User: The target is ferrous iron transport protein A from Rheinheimera: MKTLWDMPRGQTAEIAAITQTLPQQIQQRLFEMGFEPGRALTCVQRGPFSGPVVVTVADCVYSLEQAIAREIHIRSS

The starting binder is a nanobody: QLQLVESGGGLVQAGGSMRLSCAASRNVDYYVMGWHRQAPGKQRELVAKIFRGIKEYADSVKGRFTISRDNTKNTVYLQMNSLKVEDTAVYYCAAREWYESDPYWGQGTQVTVSS

Co-folded model of the target and the binder:
């Protein structure tokens, strides 16, 4: 199962699930930011040093660390 | 307001080791913690960062430096081994909430590596 961490620059995908292994505070913030199943997201850049993934969701741009991005499961849209 | 206090810097001979500590004034469980450094005449650069067990290092320090944290003490550490003169810099502790781009910074601690 692919995650947001695995997305190459320039691709768009649909959020399939966010794993429940993340603390509820983090899950709630992700939901408030627009990260929910069925939402489209686009990987716009990846940081140096295998750093955070830069994505757009709901017309906003976010930088997500690996610990977060690996818990956001995606499917081809 | 989050306050960060670095300690452990000083003078060390090349090939030596040094351990830096950064104590946070409150809980930082949801913060990306990191170390940056600034050598004279250079821009501040990322050295290492840690968030929820995932560590990342600049290529120049991989294999020599180790970042770790103790969440019960709100403290992050940088173990520096096999030090080189090029590691001479002011080292800054940084902390940012995982969803923010702007970190809080410590005041810095000088590390000087002599040949």
């Amino acid at each position: 199962m692919k995650t947001l961490w695995d997305m190459p620059r320039g691709q768009t995908a649909e959020i399939a699930a966010i794993t429940q292994t993340l603390p509820q505070q983090i899950q709630q913030r992700l939901f408030e930011m627009g990260f929910e199943p069925g939402r489209a997201l686009t990987c716009v850049q990846r940081g140096p040093f295998s750093g955070p993934v830069v994505v757009t969701v709901a017309d906003c741009v976010y930088s997500l660390e690996q610990a977060i991005a690996r818990e956001i499961h995606i499917r081809s849209s | 307001q989050l306050q960060l206090v670095e300690s452990g810097g000083g003078l060390v001979q090349a090939g030596g080791s040094m351990r830096l500590s950064c104590a946070a004034s409150r809980n930082v469980d949801y913060y990306v913690m990191g170390w940056h450094r600034q050598a004279p005449g250079k821009q501040r650069e990322l050295v290492a960062k840690i968030f929820r067990g995932i560590k990342e290092y600049a290529d120049s320090v991989k294999g020599r430096f180790t970042i770790s944290r103790d969440n019960t003490k709100n403290t992050v550490y940088l173990q520096m081994n096999s030090l080189k003169v090029e590691d001479t810099a002011v080292y800054y502790c940084a902390a940012r909430e995982w969803y923010e781009s702007d970190p809080y910074w410590g005041q810095g601690t000088q590390v000087t590596v002599s040949s």

What is the site like?

Reply: On the target, Pro23 leads into a helix bearing Gln25, Ile26, Arg29, Leu30 and Met33. The site also takes in a strand from Val61 to Leu64, the acidic Glu65, a helical stretch from Gln66 to Ile68, and Phe49 to Pro52. Numbering is sequential along each chain, without an antibody scheme. All structures and outcomes here are computed predictions, and real binding may differ.

User: What happens with asparagine in place of the nanobody's Val32 and leucine in place of Ala58?

Reply: Predicted binding is reduced, so the starting design stays. Asn32 keeps valine's contact with target Glu65 and adds a hydrogen bond, while Leu58, like alanine, only grazes target Phe49. Other hydrogen bonds appear, but binder Ile54 loses target Gln66 and Arg70, and binder Trp98 loses target Met33. The lost packing may outweigh the polar gains.

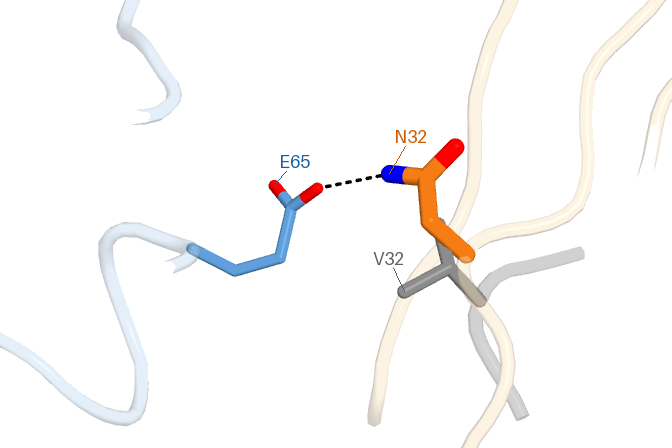
Asparagine (orange) in place of Val32 (gray), with target Glu65 (blue). Throughout, dashed lines are the polar contacts of just the one model drawn; the text counts only contacts that most of the models share.

User: And isoleucine in place of both Val28 and Ser101?

Reply: This mutant is predicted to bind more tightly and becomes the best design so far. Position 28 makes no lasting target contact either way. Unlike serine, Ile101 in CDR3 rests against target Val61 and Ser63. Binder Arg96 and Tyr99 gain hydrogen bonds to the backbone of that serine, and Tyr99 meets target Tyr62, although some packing elsewhere is lost. A better fit along the strand is plausible, but neither substitution is tested alone.

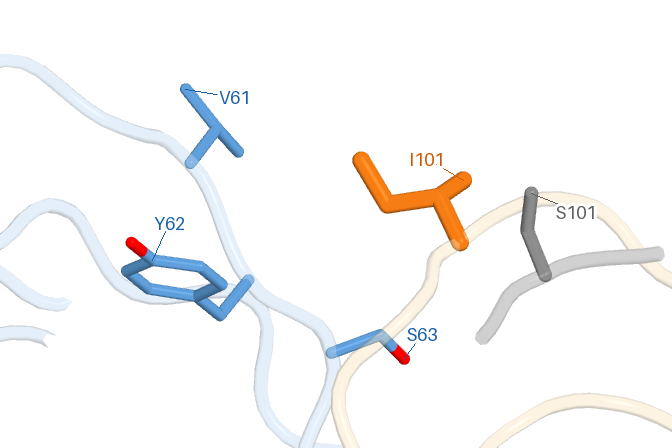
Isoleucine in place of Ser101, with target Val61, Tyr62 and Ser63.

User: Building on that, what about tyrosine in place of Trp98 and aspartate in place of Tyr99?

Reply: The pair is predicted to be very harmful. Trp98 lies against target Ile26, Arg29, Leu30, Leu64 and Ile68, and Tyr99 against target Arg29, Met33 and Tyr62. The mutant cannot be placed reliably, so its contacts are unknown. A smaller ring and a carboxylate probably cover this largely hydrophobic surface poorly.

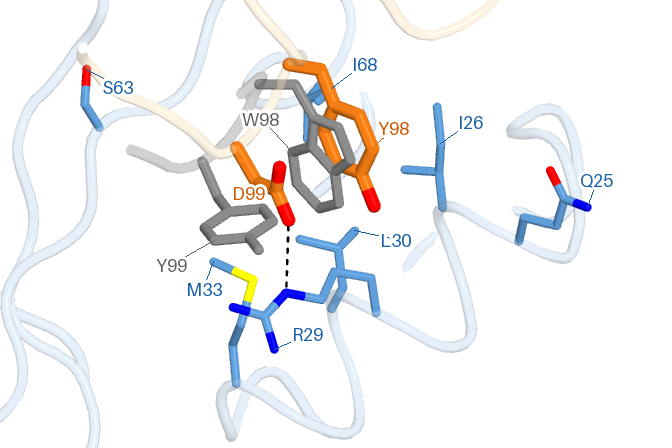
Tyrosine in place of Trp98 and aspartate in place of Tyr99, with target Ile26, Arg29, Leu30 and Met33.

User: How does tyrosine in place of Lys49 fare?

Reply: The modelled interaction gets much weaker. Lys49 in CDR2 forms a salt bridge with target Glu65. Tyrosine hydrogen-bonds to that glutamate and to the backbone of target Ser50, but carries no charge. Binder Phe51 also loses contact with the glutamate, suggesting that the added ring disturbs its neighbours.

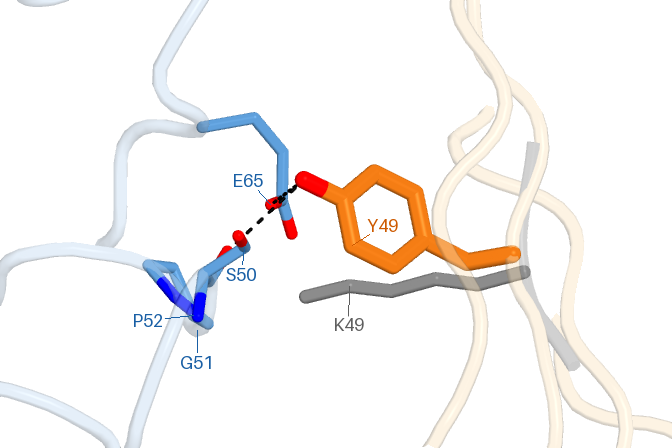
Tyrosine in place of Lys49, with target Ser50, Pro52 and Glu65.

User: What about tryptophan in place of Tyr30 and isoleucine in place of Val32?

Reply: These CDR1 substitutions are expected to reduce affinity sharply. Trp30 retains target Pro23 and Ile26 and reaches Ile68, but gives up tyrosine's packing and hydrogen bond with target Gln25. Ile32 still touches target Glu65. Among other shifts, binder Arg96 and Tyr99 lose contacts with the target strand, so the extra bulk may unsettle CDR3.

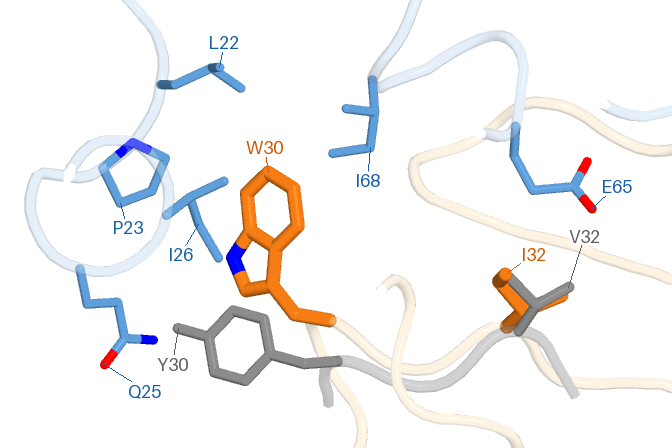
Tryptophan in place of Tyr30 and isoleucine in place of Val32, with target Pro23, Gln25, Ile26 and Glu65.

User: And arginine in place of Tyr30, with threonine in place of Tyr99?

Reply: Predicted binding is greatly reduced, and no dependable arrangement emerges. The mutant removes one ring from target Pro23, Gln25 and Ile26 and another from target Arg29, Met33 and Tyr62. Flexible arginine and small threonine presumably cannot replace those broad surfaces, though their separate effects are unknown.

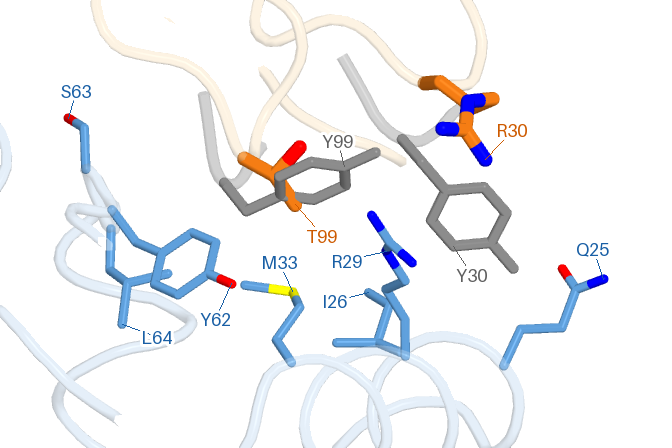
Arginine in place of Tyr30 and threonine in place of Tyr99, with target Gln25, Ile26, Arg29 and Tyr62.

User: What does tyrosine in place of Phe51 do?

Reply: It is predicted to be very harmful. Phe51 sits against target Glu65, Ala67 and Ile68, whereas the mutant's position on the target is uncertain. The only addition is a hydroxyl, which may lack room or a hydrogen-bond partner there.

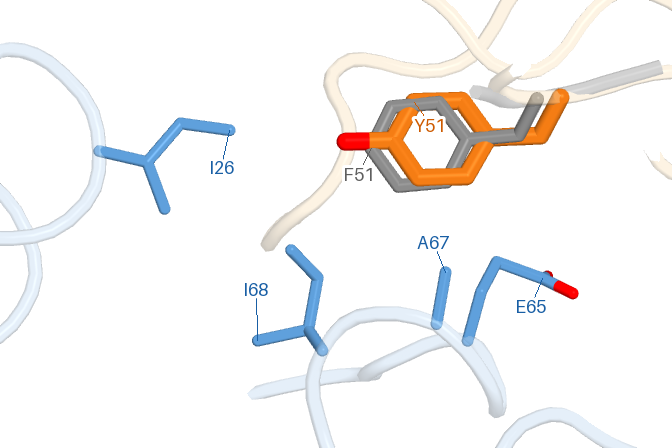
Tyrosine in place of Phe51, with target Ile26, Glu65, Ala67 and Ile68.

User: How about phenylalanine in place of Arg52 and glutamate in place of Ile101?

Reply: This mutant is predicted to bind far more weakly. Phe52 keeps arginine's contact with target Pro23 and adds Ile26. Glu101, however, touches target Ser63 without Val61, binder Arg96 loses its bond to the Ser63 backbone, and binder Tyr99 loses target Tyr62. The losses cluster along the strand, which suggests that glutamate suits it poorly.

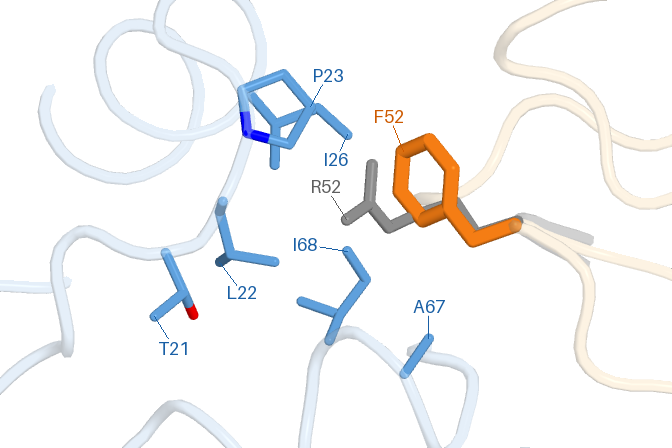
Phenylalanine in place of Arg52, with target Pro23, Ile26, Ala67 and Ile68.

User: And alanine in place of Lys49?

Reply: The modelled interaction gets weaker. Alanine makes no persistent target contact, and the salt bridge to target Glu65 disappears. Binder Ile54 gains contact with target Gln66, apparently too little to make up for the charge pair.

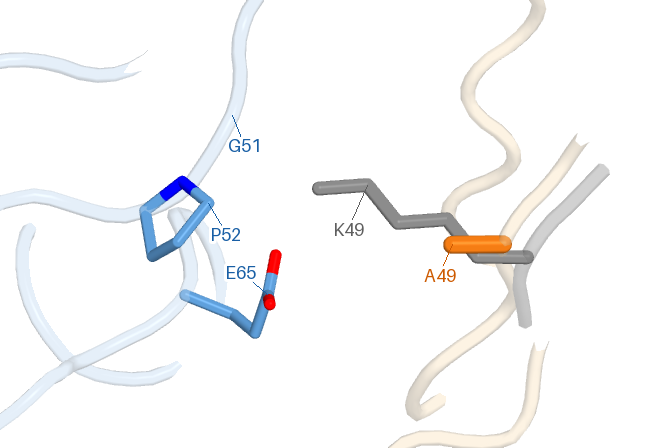
Alanine in place of Lys49, with target Gly51, Pro52 and Glu65.

User: What comes of methionine in place of Trp98 and tyrosine in place of Glu100?

Reply: Together they are expected to reduce affinity greatly, and the complex has no trustworthy geometry. Glu100 only brushes target Ser63, whereas Trp98 spans the patch around target Ile26, Leu30, Leu64 and Ile68. Losing the broad indole ring is the likelier cause, but Tyr100 may contribute.

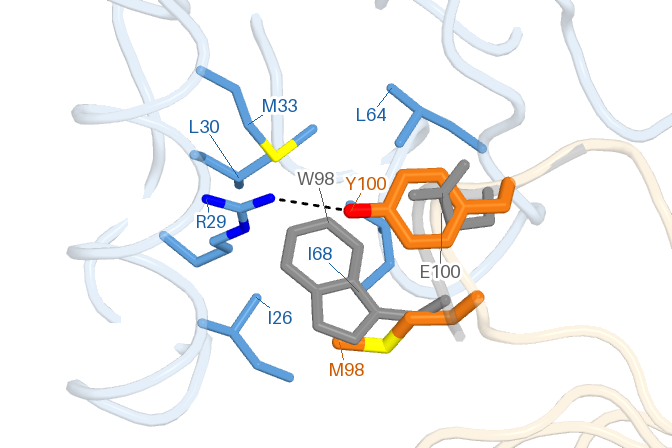
Methionine in place of Trp98 and tyrosine in place of Glu100, with target Ile26, Leu30, Leu64 and Ile68.

User: What about serine in place of Lys49 and glutamate in place of Tyr99?

Reply: Predicted binding is much reduced. The mutant gives up both lysine's salt bridge to target Glu65 and the ring that meets target Arg29, Met33 and Tyr62. Its new contacts cannot be assigned with confidence, perhaps because two anchors go at once.

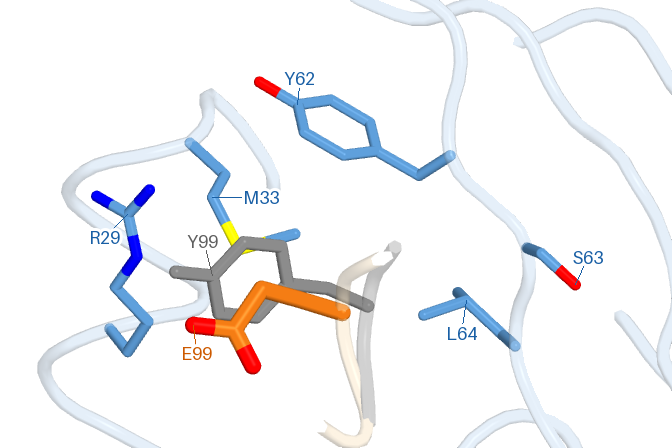
Glutamate in place of Tyr99, with target Arg29, Met33 and Tyr62.

User: And glutamine in place of Lys49, with valine in place of Ile54?

Reply: This pair is predicted to be harmful. Gln49 offers target Glu65 a neutral hydrogen bond instead of a salt bridge, and the shorter Val54 loses isoleucine's contact with target Ala67. Either change could account for the decline.

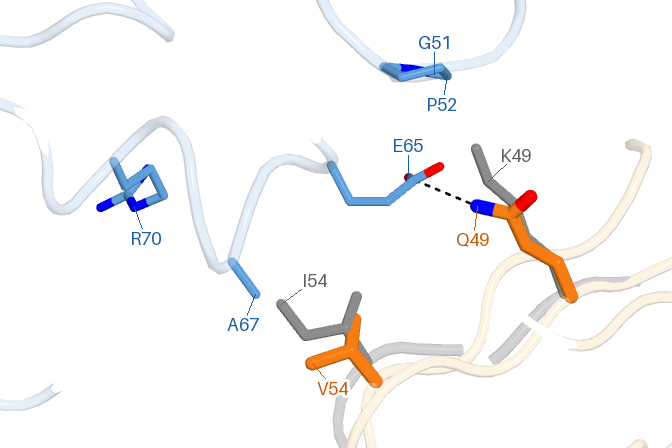
Glutamine in place of Lys49 and valine in place of Ile54, with target Glu65, Ala67 and Arg70.

User: What happens with phenylalanine in place of Arg52 and proline in place of Lys55?

Reply: Predicted binding is improved, and both join the best design so far. Where Arg52 touches only target Pro23, Phe52 also reaches Ile26, Ala67 and Ile68, although binder Ile54 loses that alanine. Neither lysine nor proline at position 55 holds a target contact. The ring plausibly suits this nonpolar patch, and proline may stiffen CDR2. Phe52 also appears in the poorly faring Glu101 mutant, so its companion substitution seems to matter.

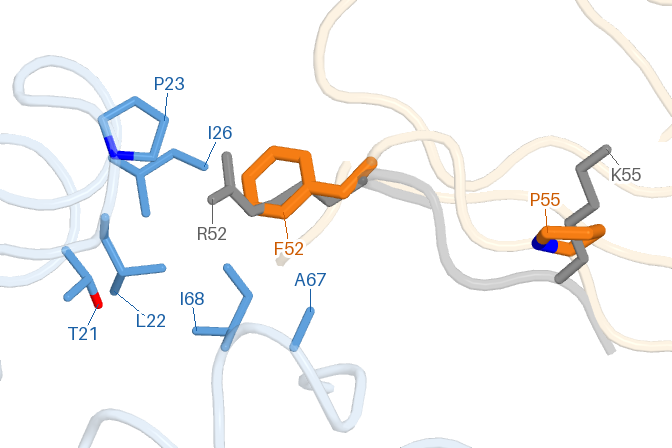
Phenylalanine in place of Arg52 and proline in place of Lys55, with target Pro23, Ile26, Ala67 and Ile68.

User: From there, what about aspartate in place of Tyr99 and glycine in place of Glu100?

Reply: The modelled interaction gets far weaker. Asp99 forms a salt bridge with target Arg29 and still touches Met33, but loses target Tyr62 and the backbone-to-backbone hydrogen bond with Ser63. Binder Arg96 also loses a bond to that serine, which position 100 still only skims. The new charge pair apparently cannot replace the fit along the strand, and glycine may loosen the loop.

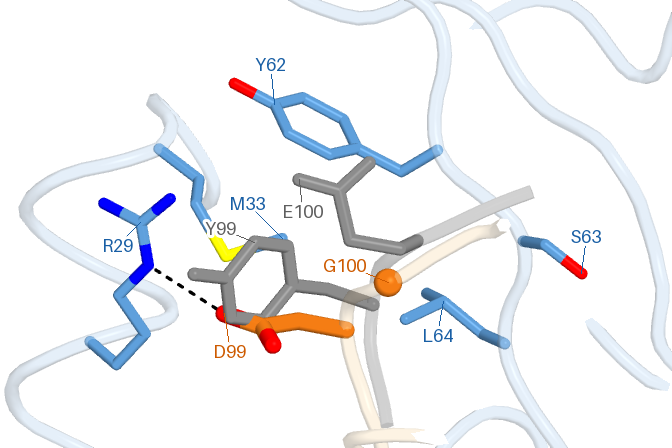
Aspartate in place of Tyr99 and glycine in place of Glu100, with target Arg29, Met33, Tyr62 and Ser63.

User: How does glutamate in place of Arg96 fare?

Reply: It is expected to reduce affinity severely. Arg96 hydrogen-bonds to the backbone and side chain of target Ser63 and forms a salt bridge with target Glu65. The mutant finds no reliable placement, probably because glutamate turns that attraction into repulsion.

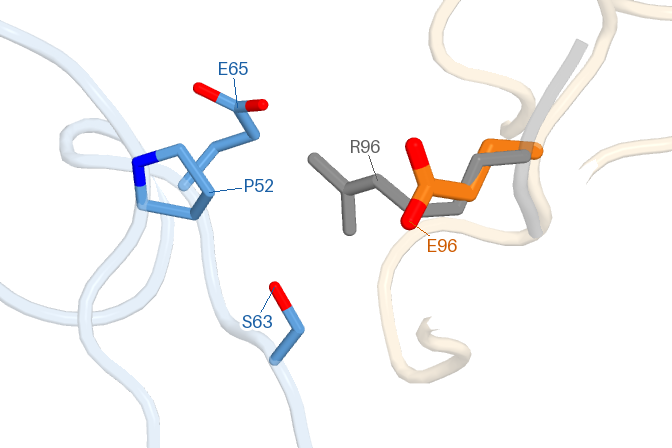
Glutamate in place of Arg96, with target Pro52, Ser63 and Glu65.

User: And arginine in place of Glu56?

Reply: This substitution is predicted to be helpful and is carried forward. Glu56 in CDR2 hydrogen-bonds to the backbone of target Ser50, while arginine rests against that serine and hydrogen-bonds to target Gln66. It may also suit the local charge better, since in the starting design Glu56 lies close to the like-charged target Glu65.

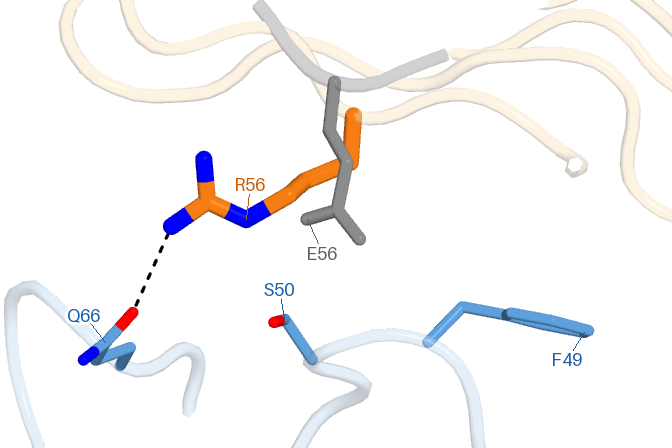
Arginine in place of Glu56, with target Phe49, Ser50 and Gln66.

User: With that design as the base, what does tyrosine in place of Phe51 do?

Reply: The mutant is predicted to bind much more weakly, so phenylalanine stays. This time tyrosine can be placed, and it keeps target Glu65 and Ile68 but loses Ala67. A large predicted penalty in two backgrounds suggests that this spot tolerates the hydroxyl poorly.

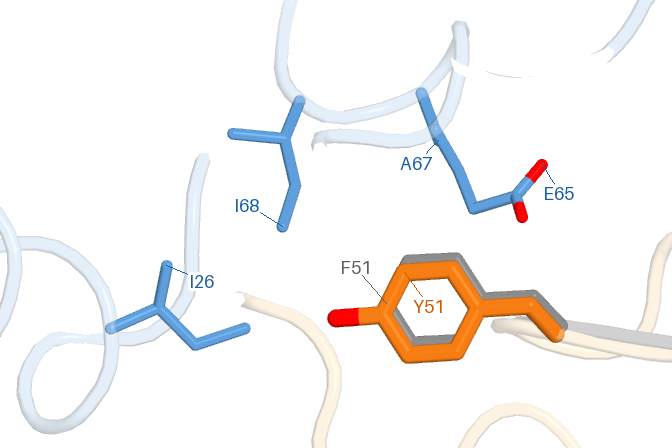
Tyrosine in place of Phe51, with target Ile26, Glu65, Ala67 and Ile68.

User: Which design is best overall?

Reply: It carries Ile28, Phe52, Pro55, Arg56 and Ile101. Its interface is modelled with confidence, and predicted binding is greatly improved over the start.

Its sequence is: QLQLVESGGGLVQAGGSMRLSCAASRNIDYYVMGWHRQAPGKQRELVAKIFFGIPRYADSVKGRFTISRDNTKNTVYLQMNSLKVEDTAVYYCAAREWYEIDPYWGQGTQVTVSS

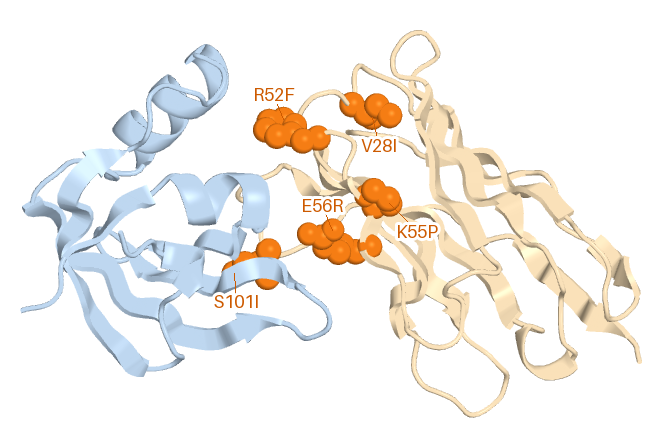
The whole final complex, with the target pale blue, the binder pale orange and side chains that differ from the start as orange spheres.

User: What does this target want from a binder?

Reply: The predictions favor positive charge around target Glu65, supplied by binder Lys49 and Arg96, with Arg56 reaching the neighbouring target Gln66. They also favor aromatic cover for the nonpolar surface: binder Trp98 over target Ile26, Leu30, Leu64 and Ile68, binder Phe51 against target Ala67 and Ile68, and binder Tyr30 and Phe52 against target Pro23 and Ile26. Along the strand, they favor binder Tyr99 meeting target Tyr62 and the Ser63 backbone, and a hydrophobic residue such as binder Ile101 beside target Val61.

They disfavor losing the charge at binder position 49, reversing it at 96 or adding a hydroxyl at 51, each supported by single substitutions. Paired substitutions argue less directly against smaller residues at 98, acids at 99 or 101, and extra bulk at 30 and 32. In these models, a new hydrogen bond or salt bridge seldom pays when established packing or charge pairing is lost along with it.